# Designing a nanobody against a DOMON domain-containing protein

The target is a DOMON domain-containing protein from Cyanophyceae.

Target sequence: MAKKVVGIHLVCRQRLRVEELGNGKFKSGHWKIAESSANTAQYLALHESKNQPSYKQGIIEKWERSSERPDRIIFYVKATDEQKEWVGGGTGEKGYLWSDE

Starting nanobody, numbered sequentially: QVQLQESGGGLVQPGGSLRLSCAASGFSISDYLLSWVRQAPGEGREWVSAIVVVVGMTYYADSVKGRFTIARDNVKNTLYLLMDSLKSDDTAVYYCARRDPPEGGLPVYSIWGQGTQVTVSS

Modelled complex:
């Protein structure tokens, strides 16, 4: 049980998967993210593209399965102010920050 | 073996400053979200500040913004709360807590320190 996902970075173009909830909170979904990653992730960062800093980020408070798309999840996030640079070396539009062993 | 231990509390006059420390053992703070939580006598708990340690992402309650600063030292495996411009309303026991991973419900904190008393009195 050495490494676990601490942060999730997603390409979320045009804010299409962001809904403001008021009181500094937002939700973002319907993402294909493994439950094991969602269960350990502590923050979410949303980017227009991998080469731009996040435009929306924060501390994940909870997640739930999408009723519309049961293989997808919705994150509920308390927004924070500091933009994050993209993390992850894969070719897809998902990046993960992993814990040290 | 997993432990958090707070220190640095004390008696201070209004307008004064304190630095609280939270020493962690049995785990690396780098892997977790850590919070400062306070509780005044007869009141509920208030989450005053949090940090996702690995990236330095911070949260502050409105009641302490601009006055309190959360910080960490990964080498010493220690979390800090720098408190400035203290008011009588800040009187409380201050706890350091480690958040469990989210699991589709409200946040859960299973690992807590014993607390350190801060008293702001003229």
């Amino acid at each position: 049980m050495a490494k676990k996902v601490v942060g999730i970075h997603l390409v979320c173009r045009q804010r299409l998967r962001v809904e403001e909830l008021g009181n500094g909170k937002f939700k973002s979904g319907h993402w294909k993210i493994a439950e094991s990653s969602a269960n350990t992730a502590q923050y979410l960062a949303l980017h227009e593209s991998k080469n731009q800093p996040s435009y929306k980020q924060g501390i994940i408070e909870k997640w739930e399965r999408s009723s519309e798309r049961p293989d997808r999840i919705i994150f509920y996030v308390k927004a924070t102010d500091e933009q994050k640079e993209w993390v992850g070396g894969g070719t897809g539009e998902k990046g993960y920050l992993w814990s040290d062993e | 073996q997993v432990q958090l231990q707070e220190s640095g509390g004390g008696l201070v006059q209004p307008g004064g400053s304190l630095r609280l420390s939270c020493a962690a053992s049995g785990f690396s703070i780098s892997d977790y979200l850590l919070s400062w939580v306070r509780q005044a006598p007869g009141e509920g708990r208030e989450w005053v500040s949090a940090i996702v340690v690995v990236v330095g992402m911070t949260y502050y309650a409105d009641s302490v913004k601009g006055r309190f600063t959360i910080a960490r030292d990964n080498v010493k495996n220690t979390l800090y709360l720098l408190m400035d411009s203290l008011k009588s309303d800040d009187t409380a026991v201050y706890y350091c807590a480690r958040r469990d991973p989210p699991e589709g419900g409200l946040p859960v904190y299973s690992i807590w320190g014993q607390g350190t008393q801060v008293t702001v009195s003229s």

Every structure and binding effect discussed here is computed, not measured.

## Variant 1

Q: Does the M57I+G105L nanobody retain, exceed or fall short of the starting design's binding?

A: It is predicted to fall far short. In CDR2, Met57 nestles against target Tyr43, Gln57, Gly58, Thr80 and Lys84, while Gly105 in CDR3 only grazes the surface. The variant yields no reliable bound model. Branched isoleucine may fit poorly where flexible methionine lay, but the two substitutions' effects cannot be separated.

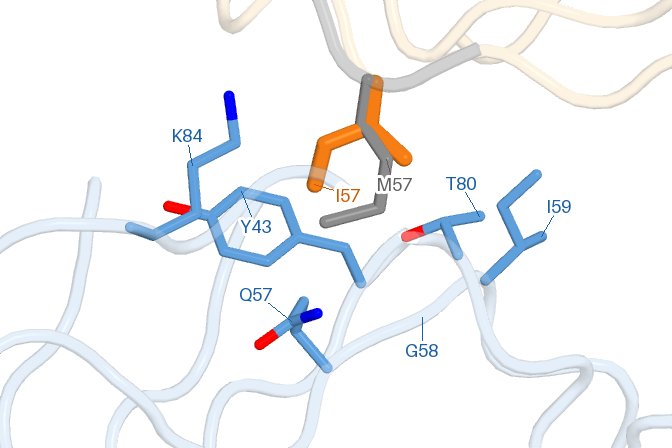
M57I beside target Tyr43, Gln57 and Thr80, with the old side chain gray, the new orange and target residues blue. The close-ups each come from a single predicted structure, whose polar contacts are dashed; the discussion ignores those that don't recur across predictions.

## Variant 2

Q: How would you characterise the effect of G105T on binding?

A: Neutral: predicted binding is essentially unaltered. Threonine, like glycine, merely brushes target Glu61 and Lys62, and binder Asp31 loses contact with target Ser99.

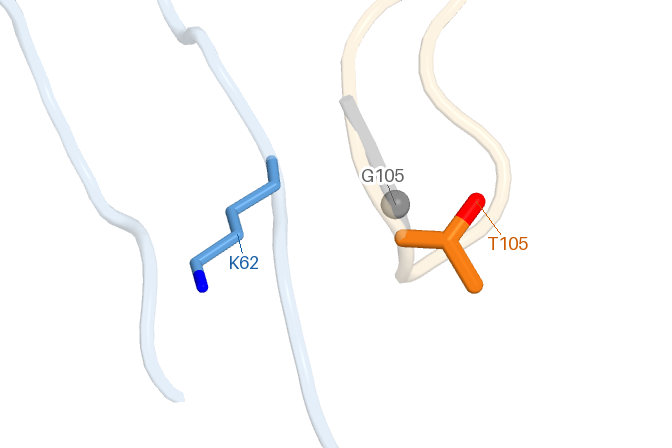
G105T beside target Lys62.

## Variant 3

Q: Does G105Y improve complementarity at the interface?

A: No, modelled binding is about the same. Even this large ring only skims target Glu61, Lys62 and Trp63. The starting design remains the running best.

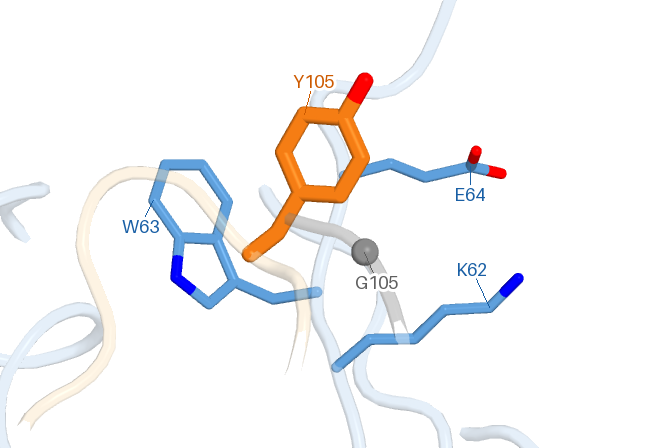
G105Y near target Lys62, Trp63 and Glu64, with the old binder overlaid on the new pose.

## Variant 4

Q: Will D31G+P101L let the binder engage the target more strongly?

A: Yes, far more strongly by prediction, and both substitutions carry forward. In CDR1, Asp31 had a backbone hydrogen bond to target Gln42 and touched Ser99; glycine bonds to target Lys4 instead. In CDR3, Leu101 rests on target Thr40, which proline scarcely reached.

Binder Gly105 gains a backbone-to-backbone hydrogen bond with target Trp63, and binder Leu106 meets target Lys62, although binder Leu33 loses its bond to target Gln42. Removing a rigid proline may let CDR3 settle, but neither substitution is tested alone.

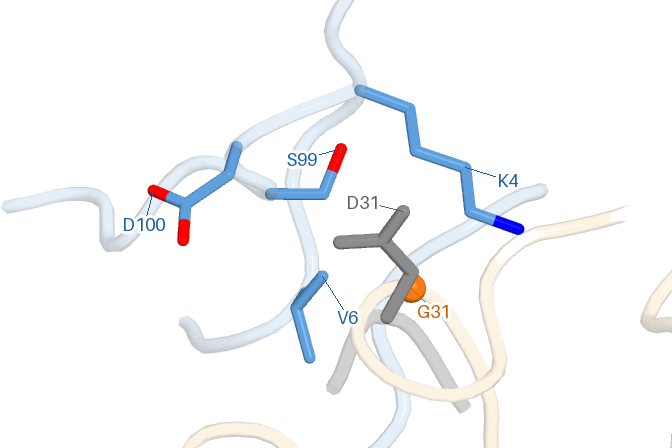
D31G near target Lys4, Val6 and Ser99.

## Variant 5

Q: Does the G31N variant retain, exceed or fall short of the binding of the running best?

A: It is predicted to exceed it, and becomes the running best. The residue's backbone hydrogen bond returns from target Lys4 to Gln42. Asparagine may favour the original arrangement without bringing aspartate's charge near the target's acidic tail.

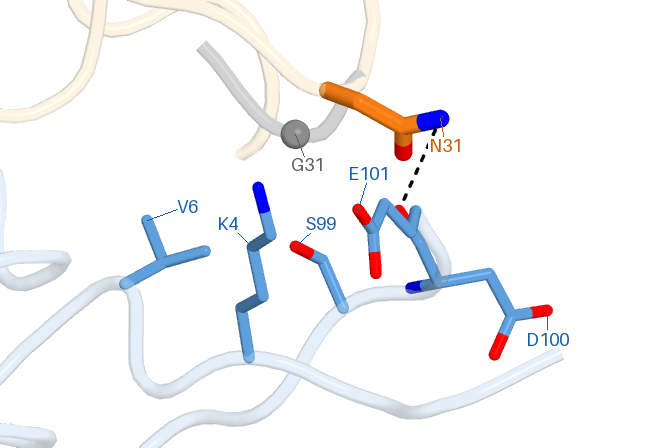
G31N near target Lys4, Asp100 and Glu101.

## Variant 6

Q: What effect does G104M have on binding?

A: A very unfavourable one: computed binding suffers greatly. Methionine lies against target Trp63, which glycine hardly touched, so the contacts do not explain the loss. Perhaps CDR3 needs glycine's backbone freedom here.

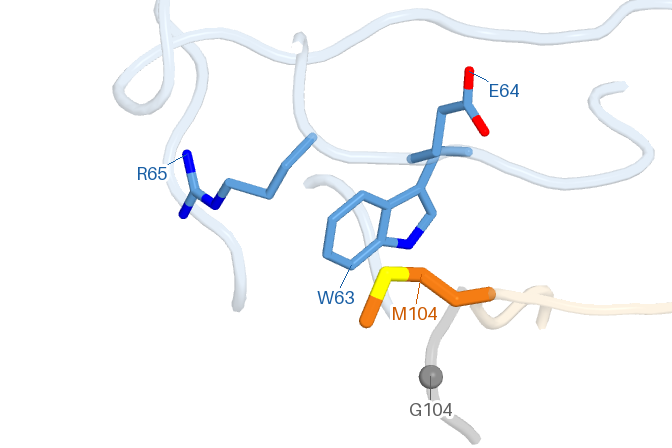
G104M beside target Trp63, Glu64 and Arg65.

## Variant 7

Q: Does R99T improve the fit to the target?

A: No, predicted binding worsens sharply. Arg99 in CDR3 donates a hydrogen bond to the backbone of target Ile60. Threonine is probably too short to reach it, and no convincing complex emerges.

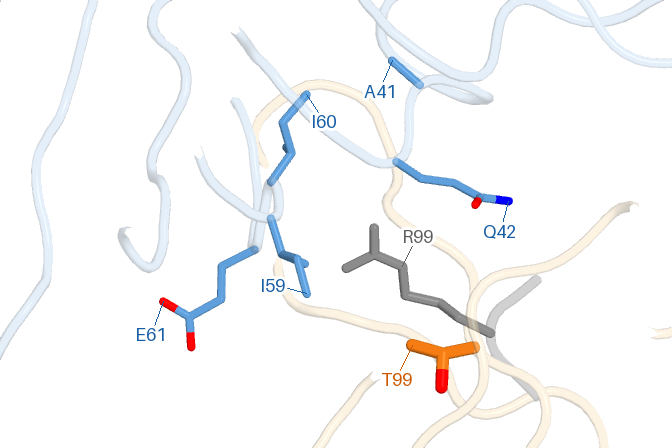
R99T overlaid on the earlier design's pose, near target Ile59, Ile60 and Glu61.

## Variant 8

Q: Will V52Y let the binder hold the target more strongly?

A: No, far less strongly in the prediction. Val52 in CDR2 fits against target Gln42 and Ile59. With tyrosine, the binder finds no dependable placement, suggesting that this space cannot take a bulky ring.

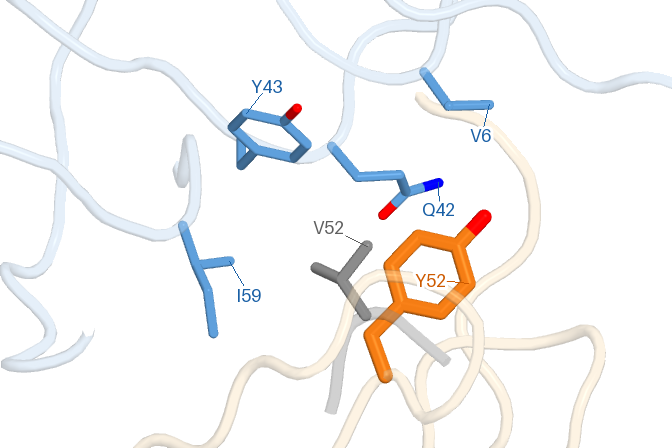
V52Y beside target Gln42, Tyr43 and Ile59.

## Variant 9

Q: Does P102M match, exceed or fall short of the running best?

A: It exceeds it in modelled binding, and Met102 joins Asn31 and Leu101 in the running best. Proline in CDR3 rested only on target Asn39. Methionine keeps that contact, adds a backbone-to-backbone hydrogen bond there, and reaches target Ile60 and Lys62. Its longer side chain and the backbone NH that proline lacks may both help.

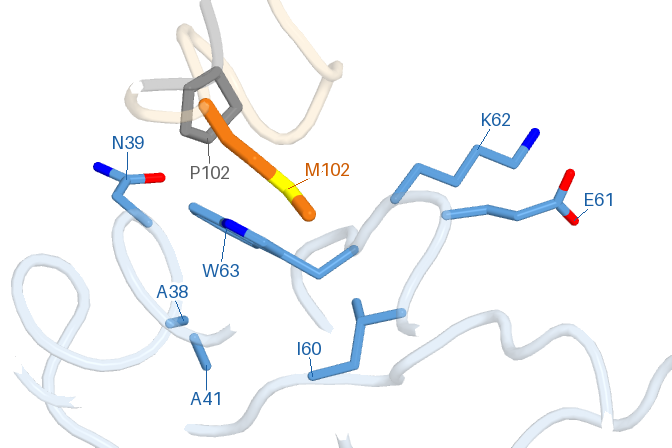
P102M among target Asn39, Ile60 and Lys62.

## Variant 10

Q: How would you characterise the effect of G105L?

A: Unfavourable: predicted binding suffers. Leucine touches target Lys62 but gives up glycine's backbone bond with target Trp63. Contacts shift elsewhere too, with binder Leu101 leaving target Thr40 and binder Met102 trading target Ile60 for Glu61. The new packing apparently cannot repay the disturbance to this loop arrangement.

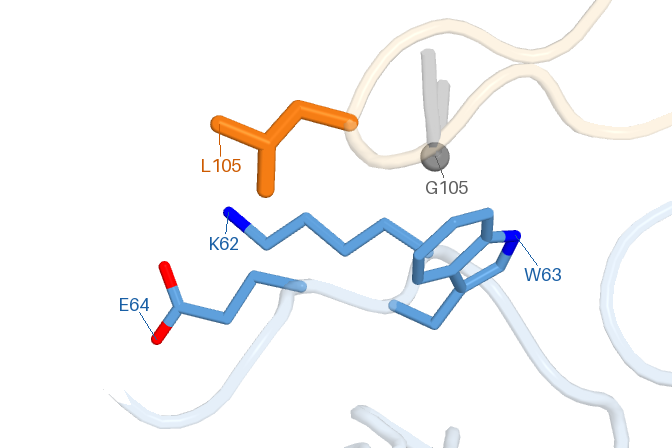
G105L beside target Lys62, Trp63 and Glu64.

## Variant 11

Q: Does R99N+M102L improve complementarity?

A: No, computed binding worsens. Binder Asn99 loses arginine's bond to target Ile60 and finds no lasting partner. Binder Leu102 keeps the bond to target Asn39 and exchanges target Lys62 for Trp63. The shortened side chain at 99 seems the likelier cause, though this pair alone cannot show it.

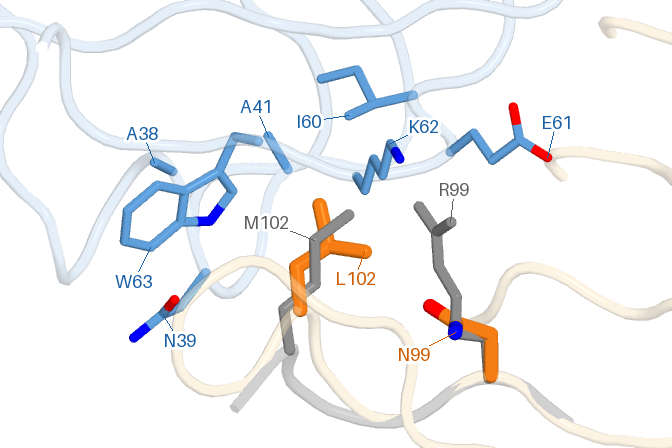
R99N+M102L near target Asn39, Ile60 and Trp63.

## Variant 12

Q: Will M102D make the binder engage more strongly?

A: No, it is expected to engage less strongly. Aspartate only grazes target Asn39, losing methionine's backbone bond and its packing against target Ile60 and Lys62. A short, charged group is probably ill suited to this partly nonpolar patch.

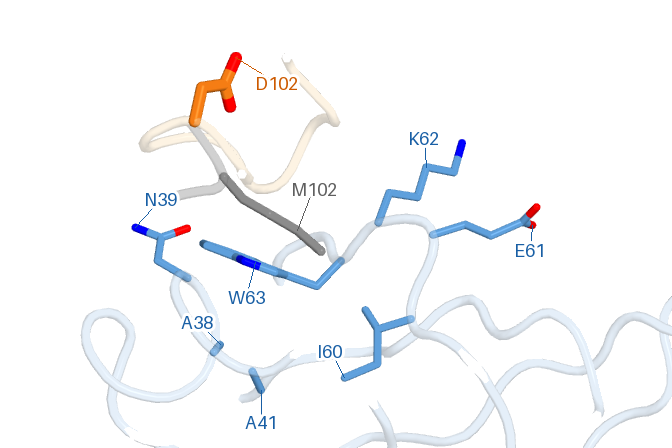
M102D near target Asn39, Ile60 and Lys62.

## Variant 13

Q: Does N31G+R99K retain, exceed or fall short of the running best's binding?

A: It roughly retains it, by prediction, and is not carried forward. Lysine, long and positive like arginine, preserves the bond to target Ile60. Binder Gly31 loses asparagine's contact with target Glu101 but makes backbone bonds to target Lys4 and Gln42. Lysine looks tolerable, although the substitutions could offset each other.

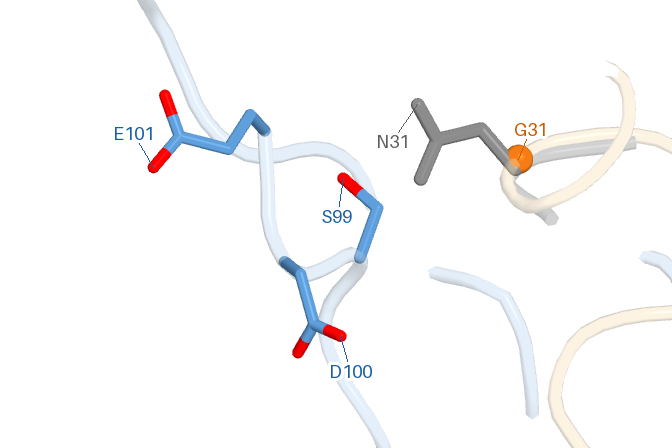
N31G beside target Ser99, Asp100 and Glu101.

## Variant 14

Q: What is the effect of N31L+G105K on binding?

A: Strongly unfavourable in the model. Both positions keep their backbone bonds, and lysine adds packing against target Trp63. However, binder residue 31 leaves target Glu101, binder Leu33 stops packing against target Gln42, and binder Val52 leaves target Tyr43 and Ile59. Either substitution might be loosening this central patch.

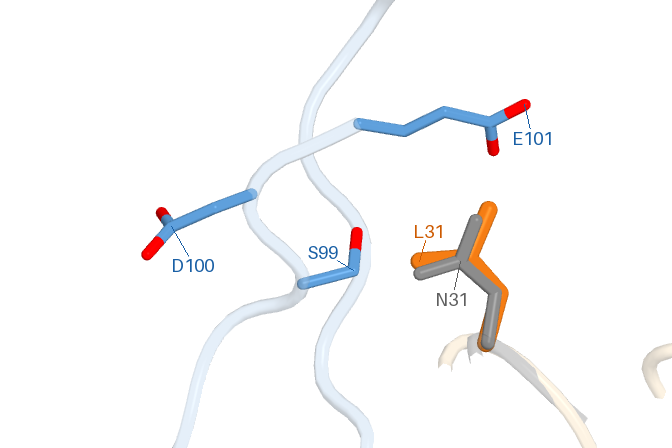
N31L beside target Ser99, Asp100 and Glu101.

## Variant 15

Q: Does Y32H+T58L make the interface more complementary?

A: No, predicted binding hardly changes, and neither substitution is kept. Before and after, position 32 in CDR1 only skims target Lys4 and Gln42, as position 58 in CDR2 does target Thr80. Both appear peripheral.

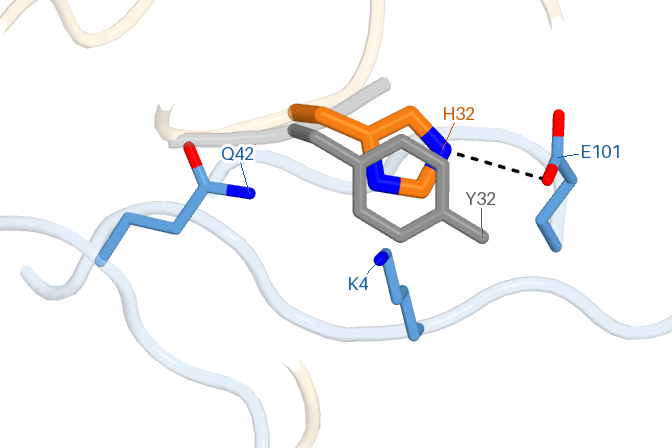
Y32H near target Lys4, Gln42 and Glu101.

## Variant 16

Q: Will R99I+M102V let the binder engage the target more strongly?

A: No, far less strongly by computation, with no trustworthy bound structure. Isoleucine's side chain cannot supply arginine's hydrogen bond to target Ile60, and valine may lack methionine's reach across target Asn39, Ile60 and Lys62. Either could contribute.

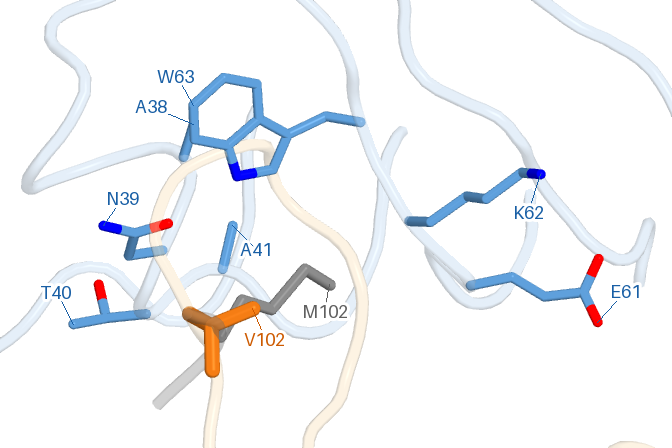
M102V overlaid on the earlier design's pose, near target Asn39, Lys62 and Trp63.

## Variant 17

Q: Does M102L alone retain, exceed or fall short of the running best's binding?

A: It is predicted to retain it, and methionine stays. Leucine preserves the backbone bond with target Asn39 and the packing against Asn39 and Ile60, touching target Trp63 in place of Lys62. This points to R99N as the source of the loss in variant 11.

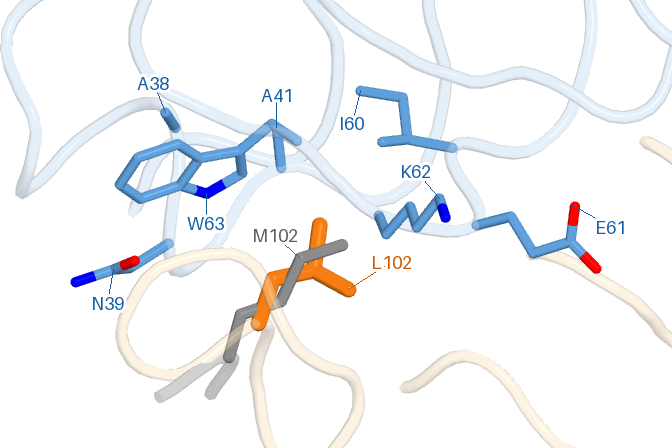
M102L among target Asn39, Ile60 and Trp63.

## What this target wants

The best design overall carries D31N+P101L+P102M and is predicted to bind far better than the start.

Final sequence: QVQLQESGGGLVQPGGSLRLSCAASGFSISNYLLSWVRQAPGEGREWVSAIVVVVGMTYYADSVKGRFTIARDNVKNTLYLLMDSLKSDDTAVYYCARRDLMEGGLPVYSIWGQGTQVTVSS

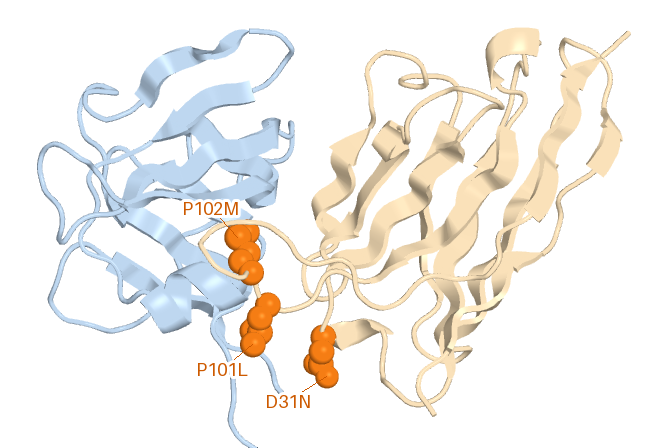
The final complex, with the target pale blue, the binder pale orange and the side chains from D31N+P101L+P102M as orange spheres.

The predictions favour a CDR3 that hydrogen-bonds to the target's backbone at Asn39, Ile60 and Trp63. On the binder, that means a long, positive donor at 99 (arginine, perhaps lysine), methionine or leucine at 102, and glycine at 105 once the loop meets target Trp63. Binder Leu101 adds packing against target Thr40, though its separate contribution is untested.

Elsewhere in the binder, they favour neutral, polar asparagine at 31, with Leu33, compact Val52 and flexible Met57 kept over the target patch around Gln42, Tyr43 and Ile59. They disfavour short side chains at binder position 99, aspartate at 102, a large ring at 52, and added bulk at 104 or 105 in the settled loop, even when that bulk makes a new contact.